Side-chain swaps in a minibinder against a TIGR01244 family phosphatase

The target is a TIGR01244 family phosphatase from Gammaproteobacteria.

Target sequence: MSNKINIFKISNDYSVAEQIFPEDLTEIKAAGFLAVICNRPDHEEFSQPTADAIADKCKKLGILFYHIPVLNMPIEDESIIKQHLIVKKSDGPVLAYCRSGQRSTVIWHAGLGNKLQIFDK

Starting minibinder, 88 residues: SLAEAAFGEEGKLLSFLIRNAESDDFDPEAKYHNFLLARDRIRELIERASGEEREELRRIARYVKRRRIEIARSGGADDLAEEIERER

Backbone model:
Amino acid sequence: MSNKINIFKISNDYSVAEQIFPEDLTEIKAAGFLAVICNRPDHEEFSQPTADAIADKCKKLGILFYHIPVLNMPIEDESIIKQHLIVKKSDGPVLAYCRSGQRSTVIWHAGLGNKLQIFDK
Amino acid sequence: SLAEAAFGEEGKLLSFLIRNAESDDFDPEAKYHNFLLARDRIRELIERASGEEREELRRIARYVKRRRIEIARSGGADDLAEEIERER
């Protein structure tokens, strides 16, 4: 078991992680993930790999890649729907990441129809 | 944590959700989502827990409930806060 990245399994189909790097994707492939979603906008931190750098490595390993950046709350309904559909239609587990995993958790939870119960807005 | 030792991956997820919810990096609504998921996971774990493990989960549940109330009130969602206060 690698202790390089921490993957937090939320459901059979969906797990989250903090920022990943291109070298992590071999382990991610070996763990059985069929798709990766980046929920982080590019250029939040100097040391952050771009979404394209991750996408290039995913392509080489046969992992599907999606970039659905989350900037602020509330998360756009279109982004919530797109994330939900990617997970629902996937033939295997999906890994989503951002800086800490928080945004990737929230967008998934909102897609379960829970977002409308939190605030009157 | 005691939850991680007792419940493996489910305990690890619970600890992660709490850390996310306690972070100052993000919006109060995002924190609320993490605490709400934490509540649901605690409810699942309590059914399997006993002794010291159950007592620890009860402490976490009270903390999560208090934080959800505080976030709801600070966001102006007083009706939601009153609903949370009535949760079992």

The structures and outcomes here all come from computed predictions, not from measurements.

The first design swaps E29D in binder helix 3, and predicted engagement of the target wanes. Glu29 rests against the target's Met73, Ile118 and Phe119. Asp29 hydrogen bonds to the backbone of the last two and touches Gln117, but both it and binder Ala30 lose Met73. The shorter side chain may favor one side of the site at the other's expense. The starting sequence remains the parent, the design that new swaps are made on.

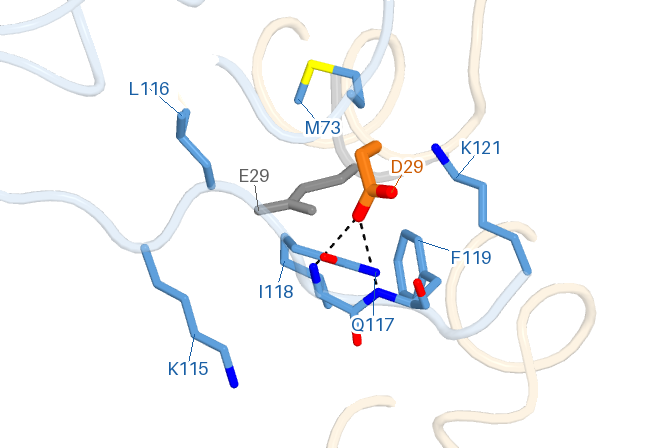
E29D near target Met73, Gln117, Ile118 and Phe119, with the old side chain gray, the new one orange and target residues blue. Dashes in these pictures mark polar contacts in a single prediction; the text follows the consensus of the predictions, so the two can differ.

When I71G is applied in helix 4, binding should weaken. Ile71 only grazes target Phe119, as does Gly71, while binder Lys12 loses its contact with target Phe8. The local contacts explain little, though glycine may loosen the helix. The parent stays.

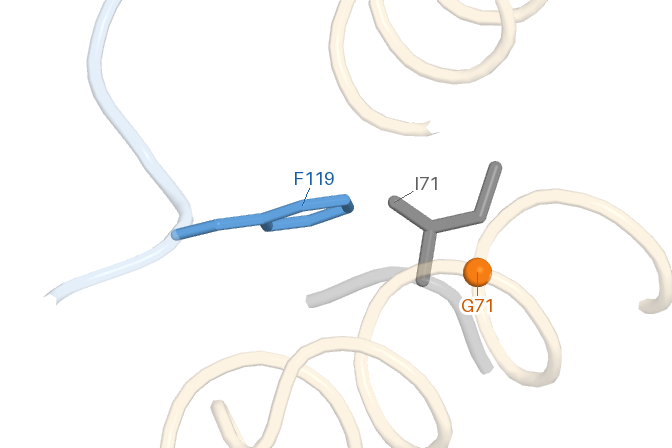
I71G beside target Phe119.

The binder bearing L37A in helix 3 is predicted to underperform the parent by a wide margin. Leu37 lies against target Trp108 and His109, and with alanine the binder cannot be placed reliably. A methyl group is probably too small to cover those rings, so leucine is kept.

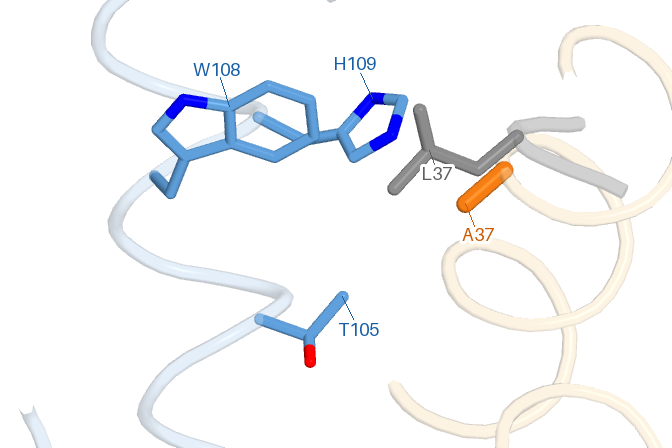
L37A with target Thr105, Trp108 and His109.

Next come H33I in helix 3 and G75E in helix 4, and their computed consequence for complex formation is a gain. His33 touches target Val106, Ala110 and Ile118 and hydrogen bonds to His109. Ile33 gives up that bond and nestles against Val106, His109 and Leu116, a largely nonpolar patch that plausibly suits it. Glu75 leans on target Phe119, which Gly75 hardly reaches. Binder Leu80 also picks up Phe119, and target Met73 gains a backbone hydrogen bond from binder Asp27 while losing binder Glu29. The credit cannot be split between the swaps, and both go into the new parent.

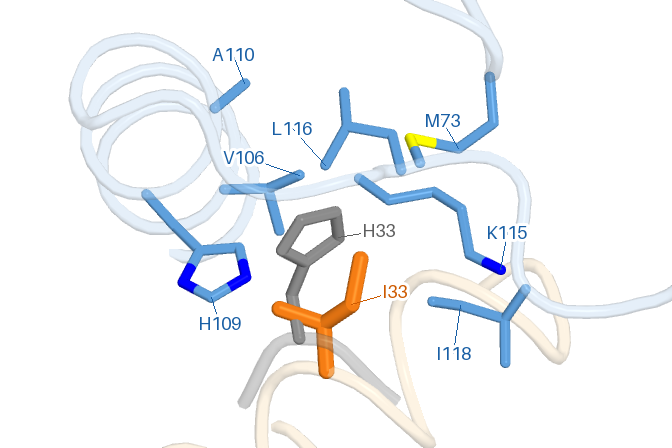
H33I among target Val106, His109, Ala110, Leu116 and Ile118.

Modelled engagement of the target falls with E75I. Both side chains contact target Phe119, so a greasier residue adds no new partner. Binder Glu29 trades target Ile118 for Met73, and target Gln102 passes from binder Phe26 to Ala30. Glutamate may fit better because its stem can touch the ring while its charge stays in water. Glu75 stays.

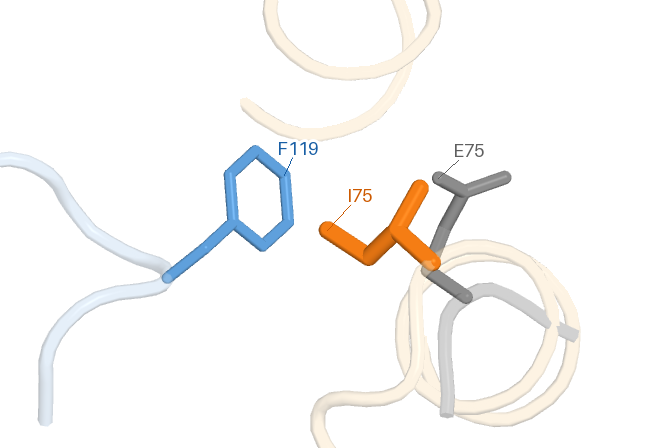
E75I next to target Phe119.

With K12W in helix 2, contact with the target should weaken sharply. Lys12 lies along target Phe8, whereas the tryptophan variant has no dependable bound arrangement. My inference is that a slim, flexible chain fits beside this target strand and a rigid double ring does not. The swap is dropped.

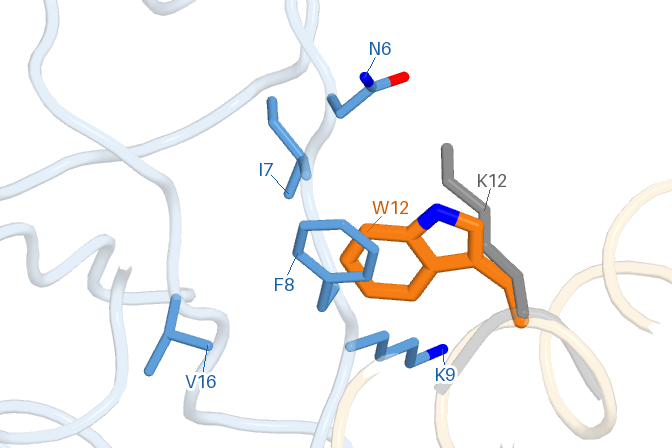
K12W laid onto the parent's pose, near target Ile7, Phe8 and Lys9.

The binder bearing F26G, in the loop before helix 3, is predicted to perform like the parent. Phe26 contacts target Gln102, which glycine only brushes. Binder Asp27 loses its hydrogen bond to target Met73, but binder Ala30 takes up Gln102, and binder Glu29 gains target Gln117 and a bond to the Ile118 backbone. These changes may cancel out. The parent keeps Phe26.

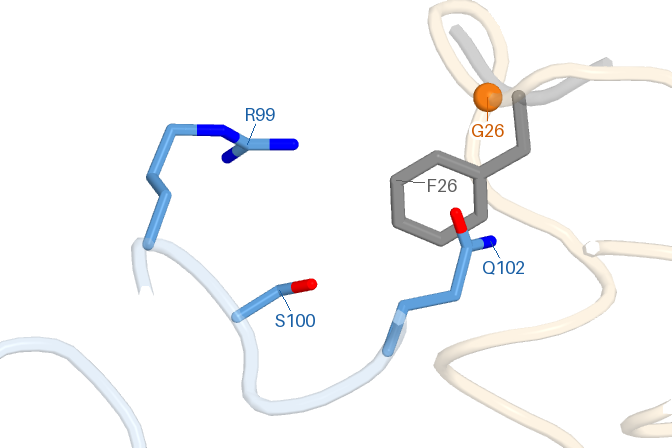
F26G with target Arg99, Ser100 and Gln102.

For N34M in helix 3, the predicted consequence is a large gain in complex formation. Asn34 sits at the edge of contact with target Gln102, Thr105 and Val106, while Met34 settles onto Gln102 and Thr105. Binder Asn20 also gains hydrogen bonds to target Gln102 and to the side chain and backbone of Ser100. The longer, flexible methionine probably fills a gap against the target helix. That apparently outweighs losing the salt bridge from binder Arg19 to target Glu18, the Phe26 contact with target Gln102 and the Asp27 bond to target Met73. This becomes the parent.

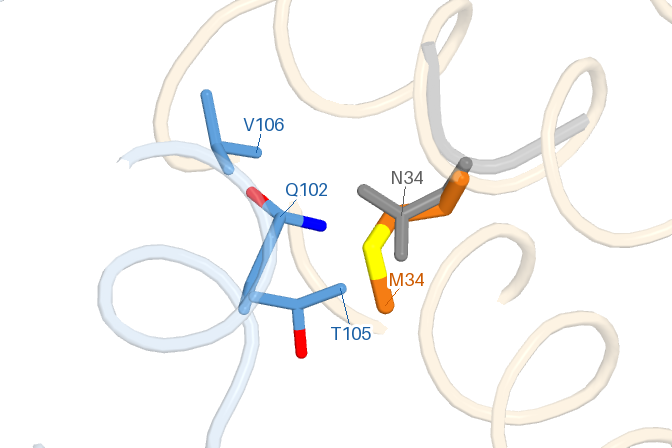
N34M facing target Gln102, Thr105 and Val106.

Predicted engagement drops steeply with A30M in helix 3. Ala30 touches target Met73 and Gln102, and Met30 adds Arg103 and Val106. However, binder Phe26 comes away from target Leu71, Asn72 and Met73, which suggests that the extra bulk pries the neighboring loop off the target. Ala30 stays.

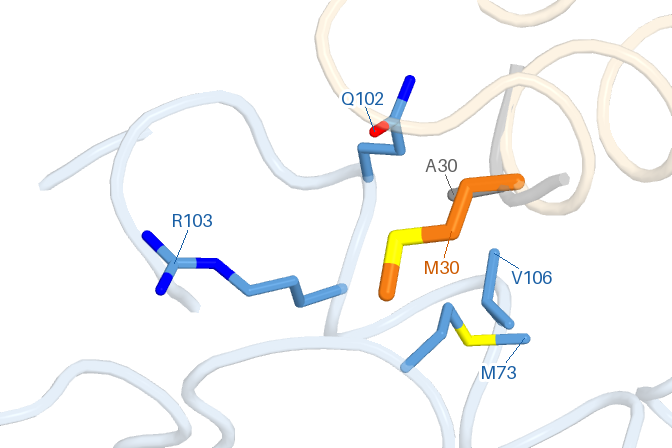
A30M among target Met73, Gln102, Arg103 and Val106.

When E29D and A30M are applied together, binding should weaken. Asp29 keeps the hydrogen bonds that Glu29 now makes to the backbone of target Ile118 and Phe119, Met30 again reaches target Arg103 and Val106, and binder Pro28 gains Phe119. But binder Asn20 loses its bonds to target Gln102 and the Ser100 backbone, and binder Asp24 loses its salt bridge to target Arg99. The loss is milder than with A30M alone, so aspartate may ease the crowding, but neither swap is kept.

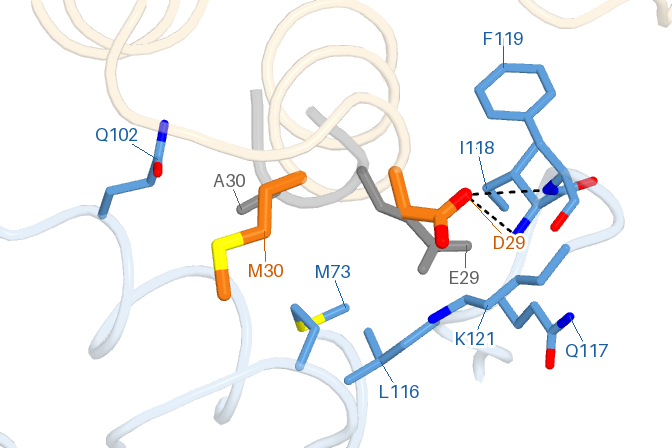
E29D and A30M with target Met73, Gln102, Gln117, Ile118 and Phe119.

The binder bearing E9D in helix 2 along with A30M is expected to fall far short of the parent. Glu9 skims target Lys9, and Asp9 has no consistent partner. Met30 touches target Met73, Gln102 and Val106, while binder Asp24 lets go of target Arg99, Ser100 and Gln102. A30M alone does similar damage, so this says little about E9D. The parent is unchanged.

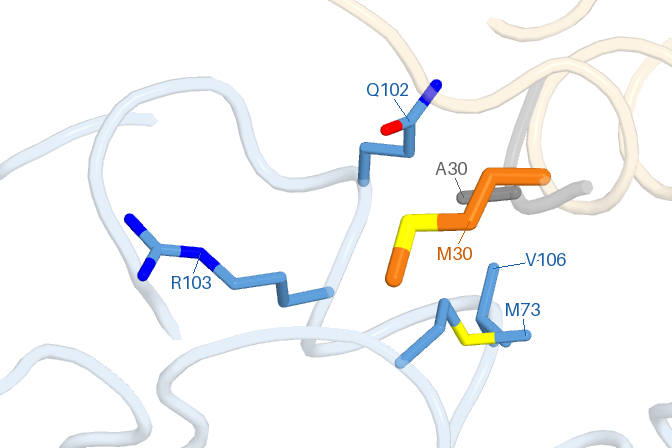
A30M beside target Met73, Gln102, Arg103 and Val106.

The computed consequence of I71L is a loss in complex formation. In this parent Ile71 sits against target Phe119, which leucine scarcely reaches. The two residues are the same size, so the position of the branch probably matters. Ile71 is retained.

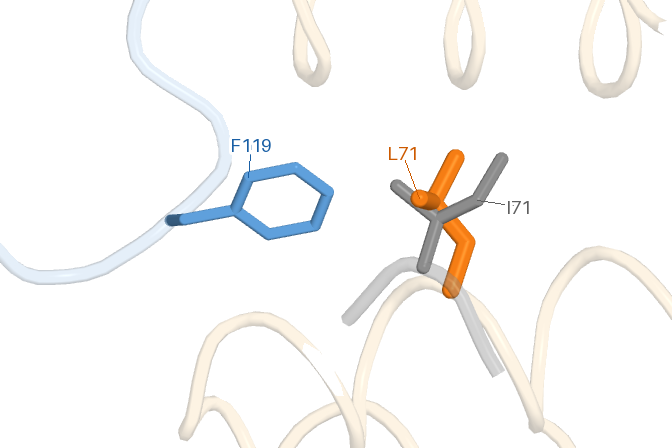
I71L near target Phe119.

Engagement by the D27R loop variant is predicted to wane greatly. Either residue touches target Met73, and binder Phe26 gains target Gln102. Yet binder Asp24 loses its links to target Arg99 and Ser100, and binder Asn20 its hydrogen bond to Gln102. A positive charge may be unwelcome in a loop facing target Arg99 and Arg103. Asp27 stays.

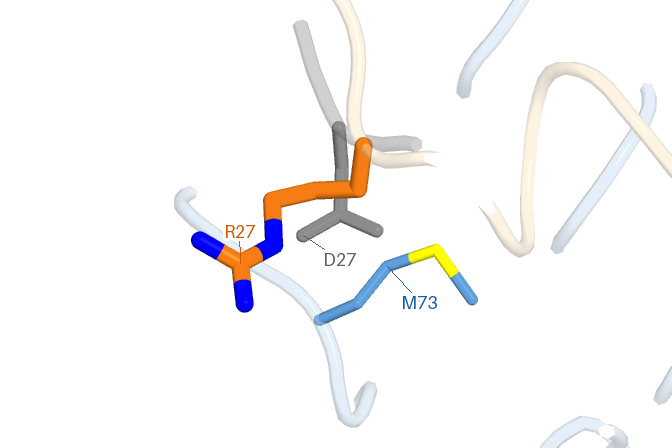
D27R alongside target Met73.

When F16R is applied in helix 2, contact with the target should become much weaker. Phe16 occupies a nonpolar spot formed by target Phe8, Val16 and Gly101, and no convincing complex emerges with arginine. Burying a charge in place of the ring is the likely cost. The parent stands.

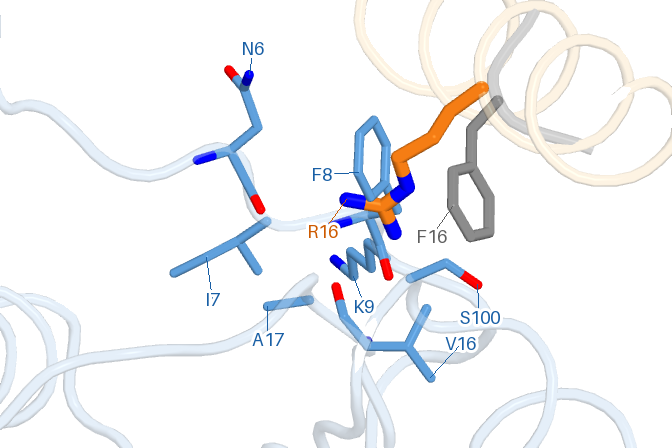
F16R overlaid on the parent's pose, with target Phe8, Val16, Ala17 and Ser100.

The binder bearing A30L and Y32F in helix 3 trails far behind the parent in the predictions. Phe32 keeps the tyrosine's contacts with target Ile118 and Phe119, while Leu30 holds target Met73 and exchanges Gln102 for Val106. Target Arg99 switches from binder Asp24 to Asp25, and binder Asn20 loses its bond to the target Ser100 backbone and now bonds to Gln102 through its own backbone. Bulk at position 30 is my suspect, though neither swap is isolated. Both are dropped.

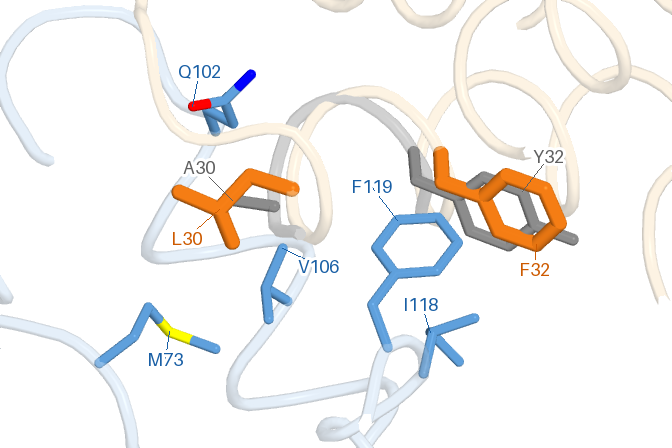
A30L and Y32F with target Met73, Gln102, Val106, Ile118 and Phe119.

For L37D, the modelled consequence is a large loss. Leu37 rests on target His109, and the aspartate variant finds no trustworthy placement. Taken with L37A, this suggests that the position needs both reach and nonpolar character. Leucine stays.

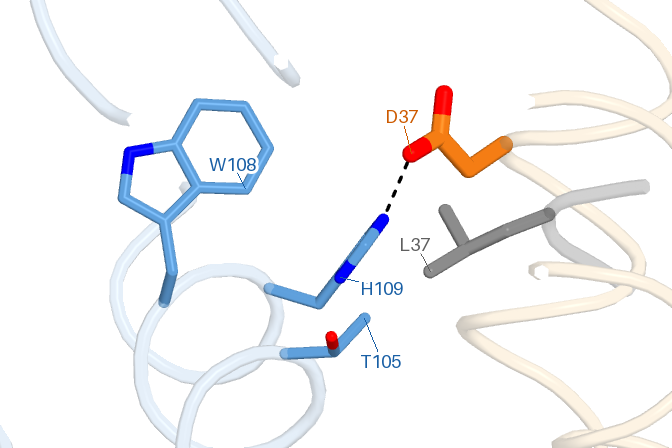
L37D facing target Thr105, Trp108 and His109.

With F26I and A30G together, predicted engagement falls sharply. Ile26 keeps target Asn72, Met73 and Arg103, loses Leu71 and adds Gln102. Gly30 retains only a faint touch on the alanine's partners, target Met73 and Gln102. Binder Asn20 gives up side-chain hydrogen bonds to target Ser100 and Gln102, though its backbone gains one to Gln102. Glycine may leave a gap or soften the helix, but the two effects cannot be separated. Neither swap is carried forward.

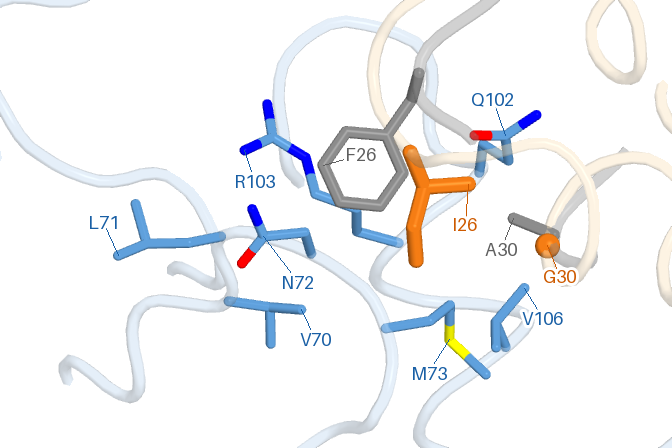
F26I and A30G near target Leu71, Asn72, Met73, Gln102 and Arg103.

The best design overall carries H33I, N34M and G75E. It is predicted to bind far better than the start, and its interface is modelled with confidence.

Final sequence: SLAEAAFGEEGKLLSFLIRNAESDDFDPEAKYIMFLLARDRIRELIERASGEEREELRRIARYVKRRRIEIARSEGADDLAEEIERER

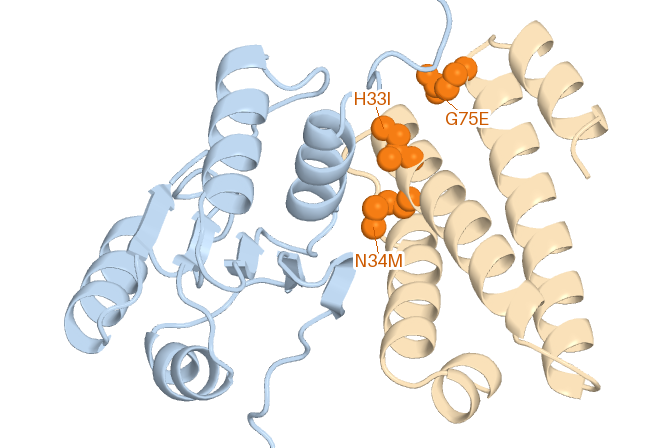
The whole final complex, with the target pale blue, the binder pale orange and the side chains that differ from the start as orange spheres.

The predictions favor a binder that lays substantial nonpolar side chains along the target helix from Gln102 to His109. Met34 is the clearest single gain, Leu37 tolerates neither alanine nor aspartate, and Ile33 is supported only in combination with Glu75. On binder helix 2, they favor aromatic Phe16 against target Phe8 and Val16, with slender Lys12 beside it. Around target Phe119, they prefer Ile71 to leucine or glycine, Glu75 to isoleucine and Glu29 to aspartate.

Target Arg99, Ser100 and Gln102 appear to want polar partners, supplied by binder Asn20 and Asp24, and several losing designs disturb those bonds from nearby positions. Binder position 30 looks best as a small alanine, while Phe26 seems dispensable, at least before Met34 is present. The predictions argue against bulk at binder positions 12 and 30, charge at 16 and 37, and arginine at 27.